# A nanobody on the helical face of FliT

The surface this nanobody covers on FliT, a flagellar protein from Paenibacillus, is mostly helical. It has a hydrophobic middle, bordered by glutamates, a glutamine and a lysine. Every structure and outcome here comes from prediction, with no binding measured.

The target: MNREATEIVFVQLIRISNQILALNLDTFEDLAQLEELQNQQAELMEQVVQVEHSSPEVKAYIEDLKRLEAQINEKLRLNRQDSENQIKKMQNAMKLRGRYQSNQAIQAEGYFVDNQN

The starting nanobody: QVKLQESGGGLVQPGESLTLSCAVSVRISGILAMGWYRQAPGKQREMVASITRRGRTKYLDSVKGRFTVSRDNTKNTVKLQMNSLKPEDTAIYYCNAVRVERFDFNNYWGQGTQVTVSS

The predicted pose of the binder on its target:
């Protein structure tokens, strides 16, 4: 792979990282888009896996990608924590109502944690 | 920590075939790319063949059509089928794996296996 083609792939990787950071992650559509972007990222990584990483330009791209990856991981961590909190709120509401059938999503988890009272 | 172990090297006549195998200590489905390098006396190590997790292959021009790289995720191995061997293929062959975590590229190498094609 020549230098110009390598640069194009790294620029595309940075664009994908920024697209992931821009996702709201509130809907199934956002989560499906996250999966698609992660697949695109994986494919592009395979194209540059054996490029020499000693050049200053490639090192700079990799440092940018590492910075963005750290931001993505923090975004995903915060989203997971919020989702767990929303699940806890839903489970508590179900306990208080007592007589309503659980919806399919809650029923699929199969857990109502009787001893959390 | 990835450990690689090559096997299948040896002494053969021109035109004969060998199959090199590389056993990997971790699940290769998690490794971005694997491949084979070779080094002849007095020369720099050169890439012979590579295969990515998704199956994309690359070959050194001088071995195209003669060598085939493959991976078997079930047996956790990478193989190099070497057909129509020539004296210029004589070298130590090394298995290589590239693992990437958070854009840190880590290369792992086997100890090498000698392939000798008599002249």
């Amino acid at each position: 792979m020549n230098r110009e083609a390598t640069e194009i792939v790294f620029v595309q990787l940075i664009r994908i990282s920024n697209q992931i950071l821009a996702l709201n992650l509130d809907t199934f559509e956002d989560l499906a888009q996250l999966e698609e972007l992660q697949n695109q990222q994986a494919e592009l990584m395979e194209q540059v896996v054996q490029v020499e990483h000693s050049s200053p330009e490639v090192k700079a791209y990799i440092e940018d990608l590492k910075r963005l990856e750290a931001q993505i991981n923090e975004k995903l961590r915060l989203n997971r924590q919020d989702s767990e909190n929303q699940i806890k709120k839903m489970q508590n509401a179900m306990k208080l109502r007592g007589r309503y059938q659980s919806n399919q999503a809650i029923q699929a988890e199969g857990y109502f944690v009787d001893n959390q009272n | 920590q990835v450990k690689l172990q090559e096997s299948g090297g040896g002494l053969v006549q021109p035109g004969e075939s060998l199959t090199l195998s590389c056993a990997v200590s971790v699940r290769i489905s998690g490794i971005l790319a694997m491949g084979w390098y070779r080094q002849a006396p007095g020369k720099q190590r050169e890439m012979v063949a590579s295969i990515t997790r998704r199956g994309r292959t690359k070959y050194l021009d001088s071995v195209k059509g003669r060598f085939t790289v493959s991976r078997d995720n079930t047996k956790n191995t990478v193989k190099l089928q070497m057909n129509s061997l020539k004296p210029e293929d004589t070298a130590i062959y090394y298995c290589n794996a590239v693992r990437v975590e958070r854009f840190d590229f880590n290369n792992y190498w086997g100890q090498g296996t000698q392939v000798t094609v008599s002249s």

Numbering runs sequentially along each chain, without an antibody scheme. The binder's CDR2 loop meets target E43, E46 and Q50, while CDR1 and CDR3 cover target M45 and V49, and CDR3 extends to K66 and E69. Every swap is in the binder, and each variant is made from and compared with the best design so far, the incumbent.

## The two flanking loops

What do T52N and F105L do together? In CDR2, T52 hydrogen-bonds to target E46, and in CDR3, F105 rests against target M45, H53 and I62. The pair makes a poorer predicted binder. It has no reliable placement on the target, so the loss cannot be traced to either swap.

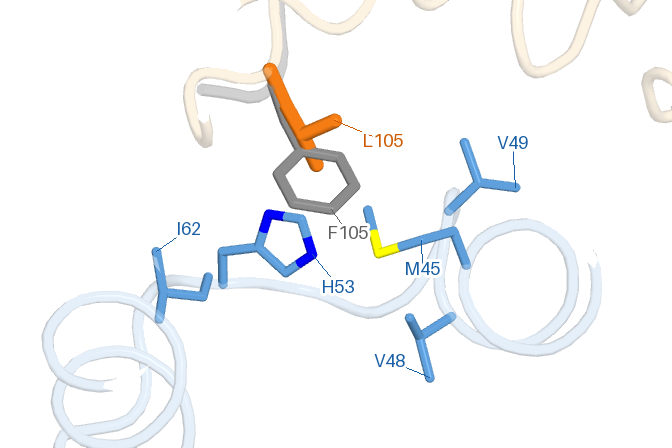
F105L overlaid on the earlier pose near target M45, V49, H53 and I62, with the old side chain gray, the new one orange and target residues blue. Only one of the repeated predictions is pictured each time, with dashes for its possible hydrogen bonds; the text goes by what most predictions agree on, which may be fewer bonds.

How about R53K with R102S? R53 only grazes target A42 and E46, while R102 leans on target E69. This is a better predicted binder and becomes the incumbent. K53 brushes target E46, and S102 lightly touches target K66, E69 and N73. Perhaps long arginines are unnecessary at these edges, but the contacts do not explain the gain or divide the credit.

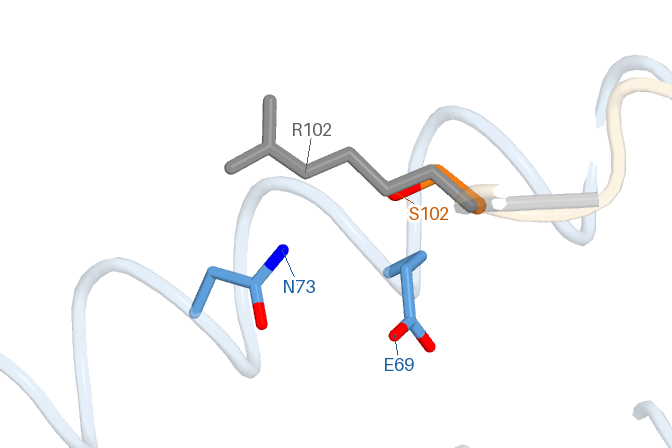
R102S beside target E69 and N73.

## CDR3 and the hydrophobic middle

Can D104W replace the salt bridge between D104 and target K66? The result is a much poorer predicted binder. No dependable pose emerges, plausibly because a bulky, neutral ring cannot pair with the lysine's positive charge.

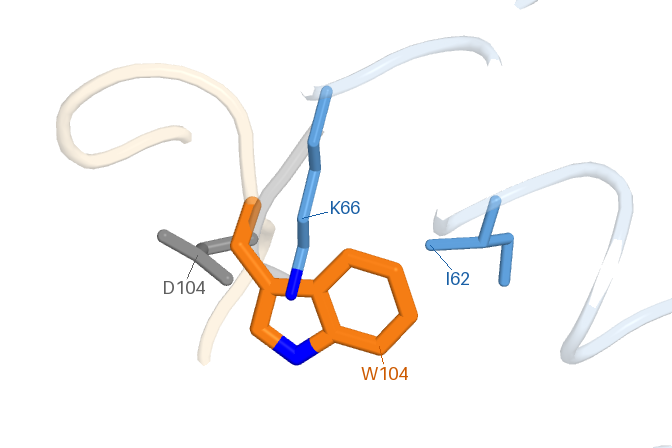
D104W overlaid on the earlier pose, with target I62 and K66.

What if S102L accompanies D104H? S102 skims target K66, E69 and N73, and D104 pairs with K66. Again the variant is a much poorer predicted binder. Its placement is uncertain. Histidine also removes the negative charge, a likely cause, though the leucine may contribute.

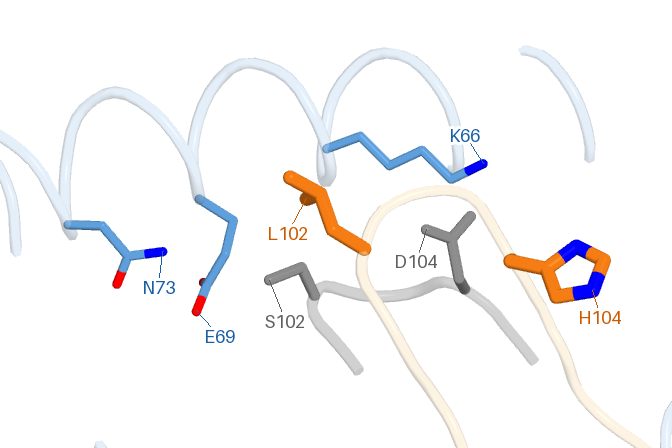
D104H and S102L overlaid on the earlier pose, with target K66, E69 and N73.

Does V98I matter, where the valine sits against target V49? Predicted binding is about the same, so the incumbent stays. Isoleucine keeps that contact and reaches target Q50. There seems to be room for an extra carbon, but little reward for it.

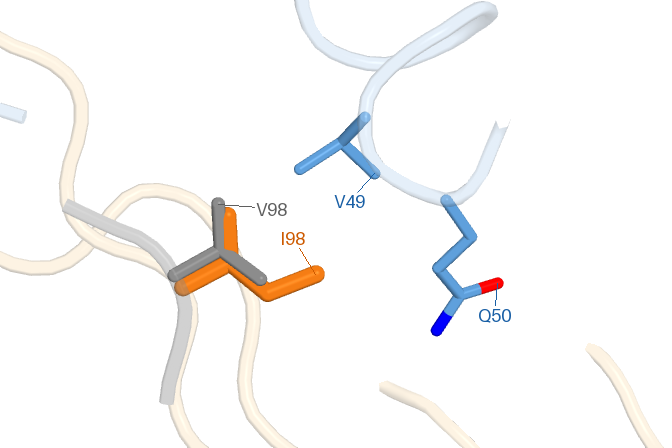
V98I next to target V49 and Q50.

What happens with F103Q and F105D? F103 lies against target M45, L65 and E69, and F105 against target M45 and V49. A much poorer predicted binder results. It finds no convincing pose, probably because polar side chains are ill suited to covering this greasy patch. The two effects cannot be separated.

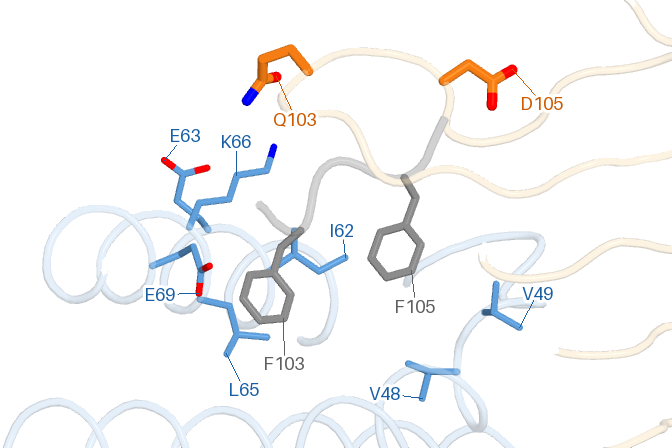
F103Q and F105D overlaid on the earlier pose, with target residues including V49, L65 and E69.

How does D104G fare, removing the side chain that pairs with target K66? It, too, is a much poorer predicted binder. The pose is again unresolved. Since both tryptophan and glycine fail here, the lost charge is a likelier common cause than crowding, though glycine may also loosen the loop.

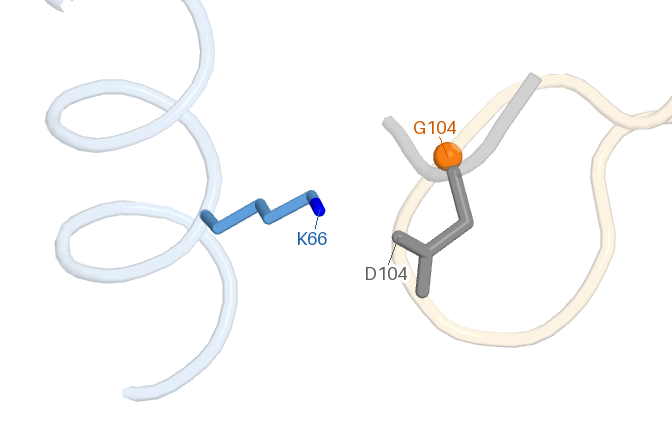
D104G overlaid on the earlier pose, with target K66.

And F103W, at the ring touching target M45, L65 and E69? This swap yields a better predicted binder and is carried forward. Tryptophan keeps those neighbors, adds target L13, Q41 and K66, and hydrogen-bonds to E69. The larger ring appears to fill the site more fully, and its NH group suits a hydrophobic patch with an acidic rim.

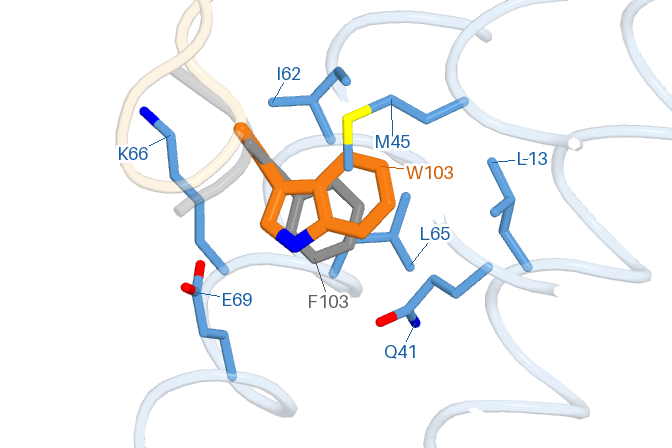
F103W among target L13, Q41, M45, I62, L65, K66 and E69.

## Around E46 and E69

What comes of adding T52S and F105Y? T52 hydrogen-bonds to target E46, and F105 contacts target M45, V49, H53 and I62. The outcome is a poorer predicted binder. Serine keeps the E46 bond. Tyrosine bonds to the target's M45 backbone and touches V48, V49 and H53, but loses I62, while binder S102 gains a bond to target E69. The new bonds may not repay the altered hydrophobic fit, though the missing threonine methyl could also matter.

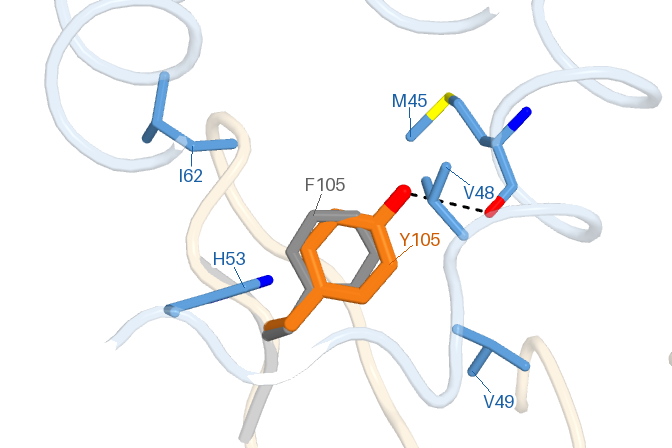
F105Y with target M45, V48, V49, H53 and I62.

Is there a place for R54Y in CDR2, where the arginine rests on target E46 and shares a backbone hydrogen bond with it? The variant is a much poorer predicted binder. Tyrosine still touches E46, but the backbone bonds to it from positions 53 and 54 both disappear, despite a new bond from binder Y37 to target Q50. A neutral ring probably suits this acidic stretch less well than a flexible, positive side chain.

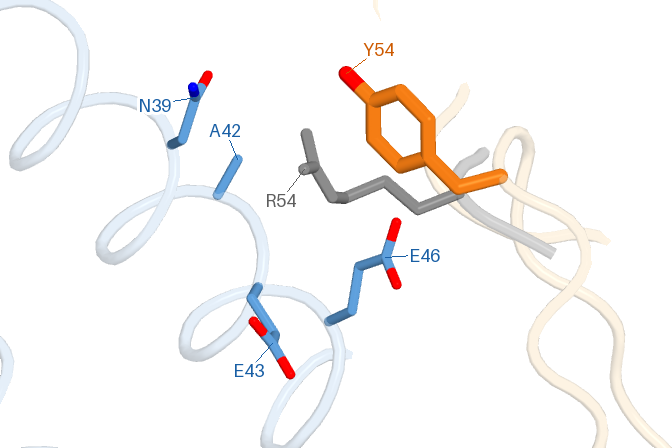
R54Y near target N39, A42, E43 and E46.

What about K53H with S102T? K53 now has a backbone hydrogen bond with target E46, and S102 just grazes target K66 and E69. Together the swaps give a much poorer predicted binder. With no trustworthy pose to inspect, either could be responsible.

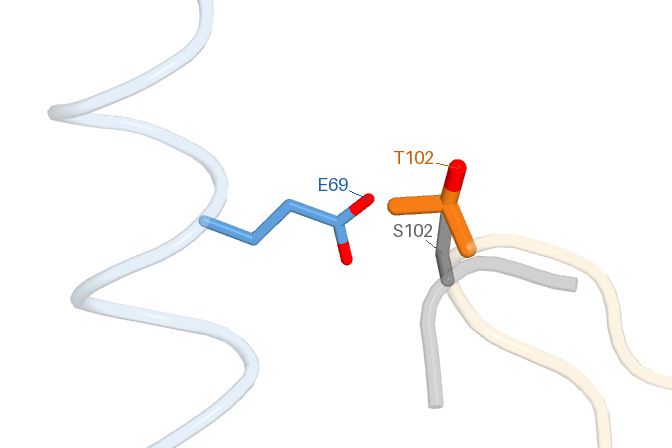
S102T overlaid on the earlier pose, with target E69.

How does S102V do by itself, at that light contact with target K66 and E69? It makes a poorer predicted binder. Valine presses against E69, so closer contact is not enough. This charged edge may prefer a small, unbranched, polar residue, which would fit the leucine and threonine variants too.

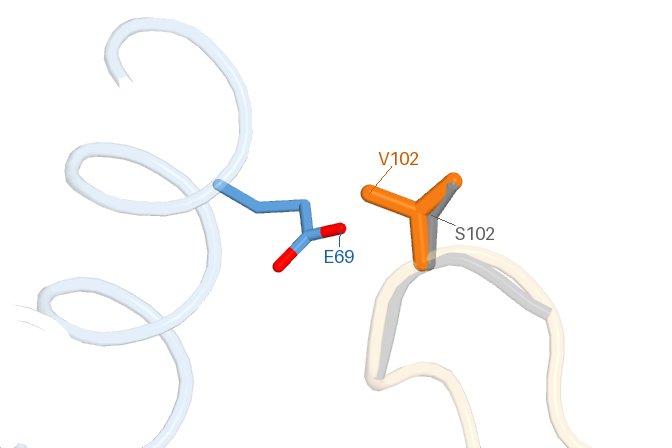
S102V beside target E69.

What does T52N alone do to the threonine's grip on target E46? The design becomes a much poorer predicted binder. Asparagine still bonds to E46, and binder R54 gains a salt bridge to target E43, but the pose shifts. Binder L32 and A33 leave target V49, and K53 loses its backbone bond. Threonine's shape seems to help seat the binder in a way that a hydrogen bond alone does not.

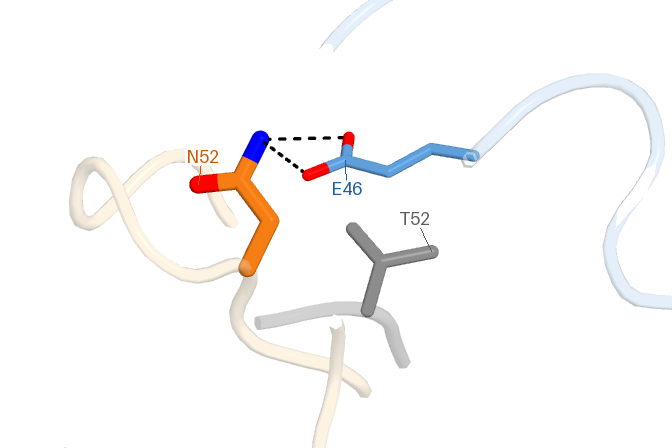
T52N beside target E46.

What follows from R54H and W103Q? R54 holds target E46, while W103 spans the site around target M45, L65 and E69. This combination is a poorer predicted binder. It adopts a different pose, with H54 against target E35, Q38 and N39, hydrogen-bonding to Q38, and Q103 making no lasting contact. Changing anchors on both sides probably releases the original arrangement.

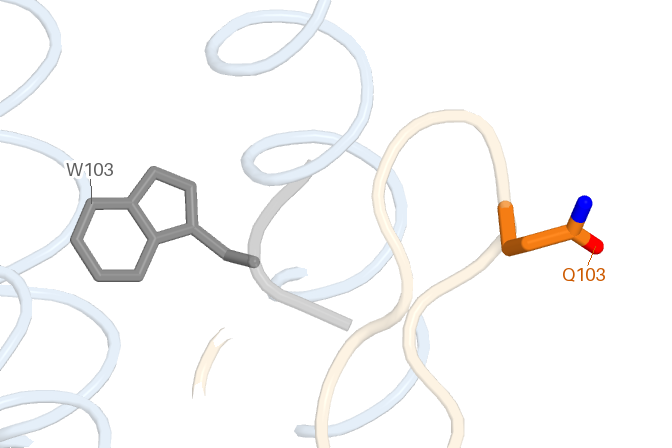
W103Q with the old binder overlaid on the new pose, and no target residue close enough to draw.

## The margins of the loops

Can T57L make a difference, when this CDR2 threonine has no consistent contact with the target? It gives a better predicted binder, which takes over as incumbent. Leucine makes no consistent contact either. An effect on the loop's shape is possible, but the contacts offer no explanation.

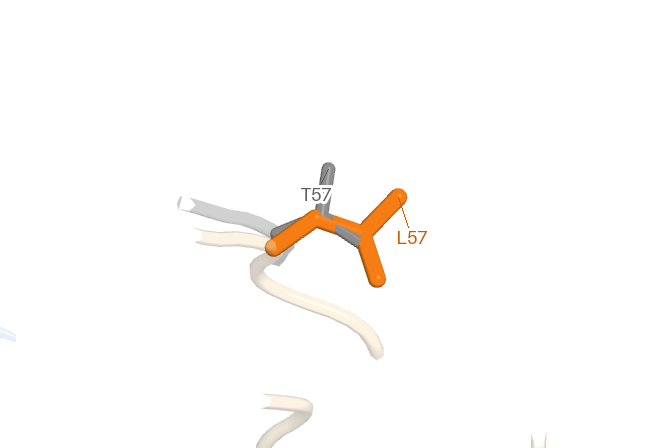
T57L, with no target residue close enough to draw.

What of R99S in CDR3, where the arginine likewise lacks a stable target contact? Here the result is a poorer predicted binder. Serine also stays clear, yet binder K53 loses its backbone bond to target E46 and R54 leaves target A42, while binder S50 settles against target Q50. The arginine may support the binding geometry indirectly.

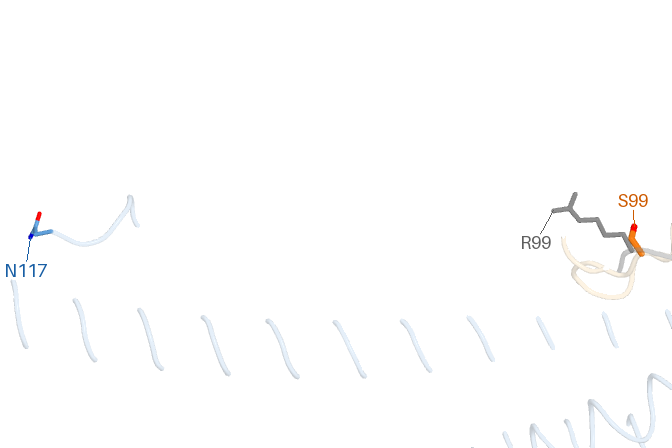
R99S with target N117.

How does R54V compare, given that the incumbent's arginine lies along target A42, E43 and E46 and forms a salt bridge with E43? It is a much poorer predicted binder. Valine retains the E46 contact and backbone bond but gives up A42 and E43. Binder K53 also loses its bond to E46, and framework M47 parts from target Q50. As with tyrosine, the likely deficit is arginine's combination of reach and charge.

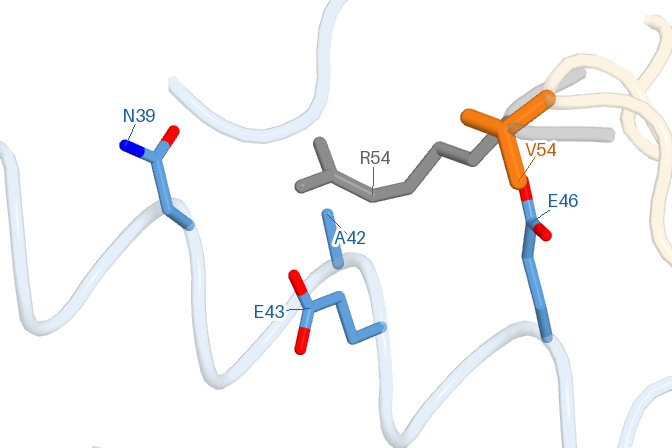
R54V near target N39, A42, E43 and E46.

## What this surface wants

The best design carries R53K, T57L, R102S and F103W. It is a far better predicted binder than the start, with a confidently modelled interface.

Its sequence: QVKLQESGGGLVQPGESLTLSCAVSVRISGILAMGWYRQAPGKQREMVASITKRGRLKYLDSVKGRFTVSRDNTKNTVKLQMNSLKPEDTAIYYCNAVRVESWDFNNYWGQGTQVTVSS

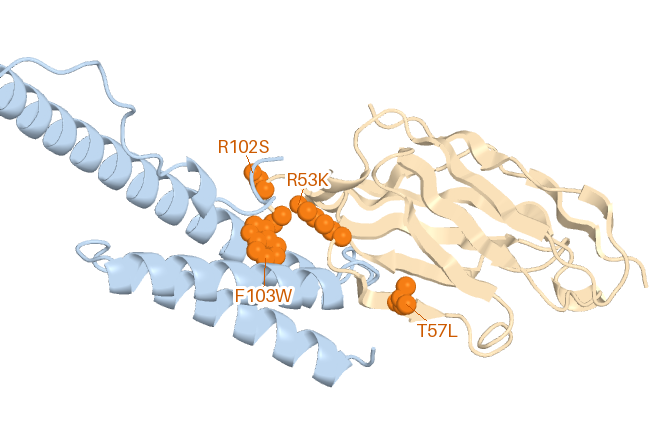
The final complex, with the target pale blue, the binder pale orange and side chains that differ from the start as orange spheres.

The predictions favor hydrophobic cover for target M45 and V49, supplied by binder L32, A33, V98, V100 and F105, with isoleucine tolerated at 98. Beside these, they favor tryptophan at 103, reaching target L13 and L65, and aspartate at 104 to pair with target K66.

On the CDR2 side, they favor threonine at 52 against target E46 and a long, positive arginine at 54 beside target E43. Binder K53 adds a backbone bond to E46, while binder S50 and K58 hydrogen-bond to target Q50. At the margins, serine at 102, leucine at 57 and arginine at 99 are preferred, the latter two without steady target contact.

They argue against removing the charge at 54 or 104, placing asparagine at 52, or putting a branched side chain at 102. Polar replacements for the aromatics at 103 and 105 also look unpromising, although these appear only alongside other swaps. An extra hydrogen bond or salt bridge is no guarantee of better predicted binding when the surrounding fit is disturbed.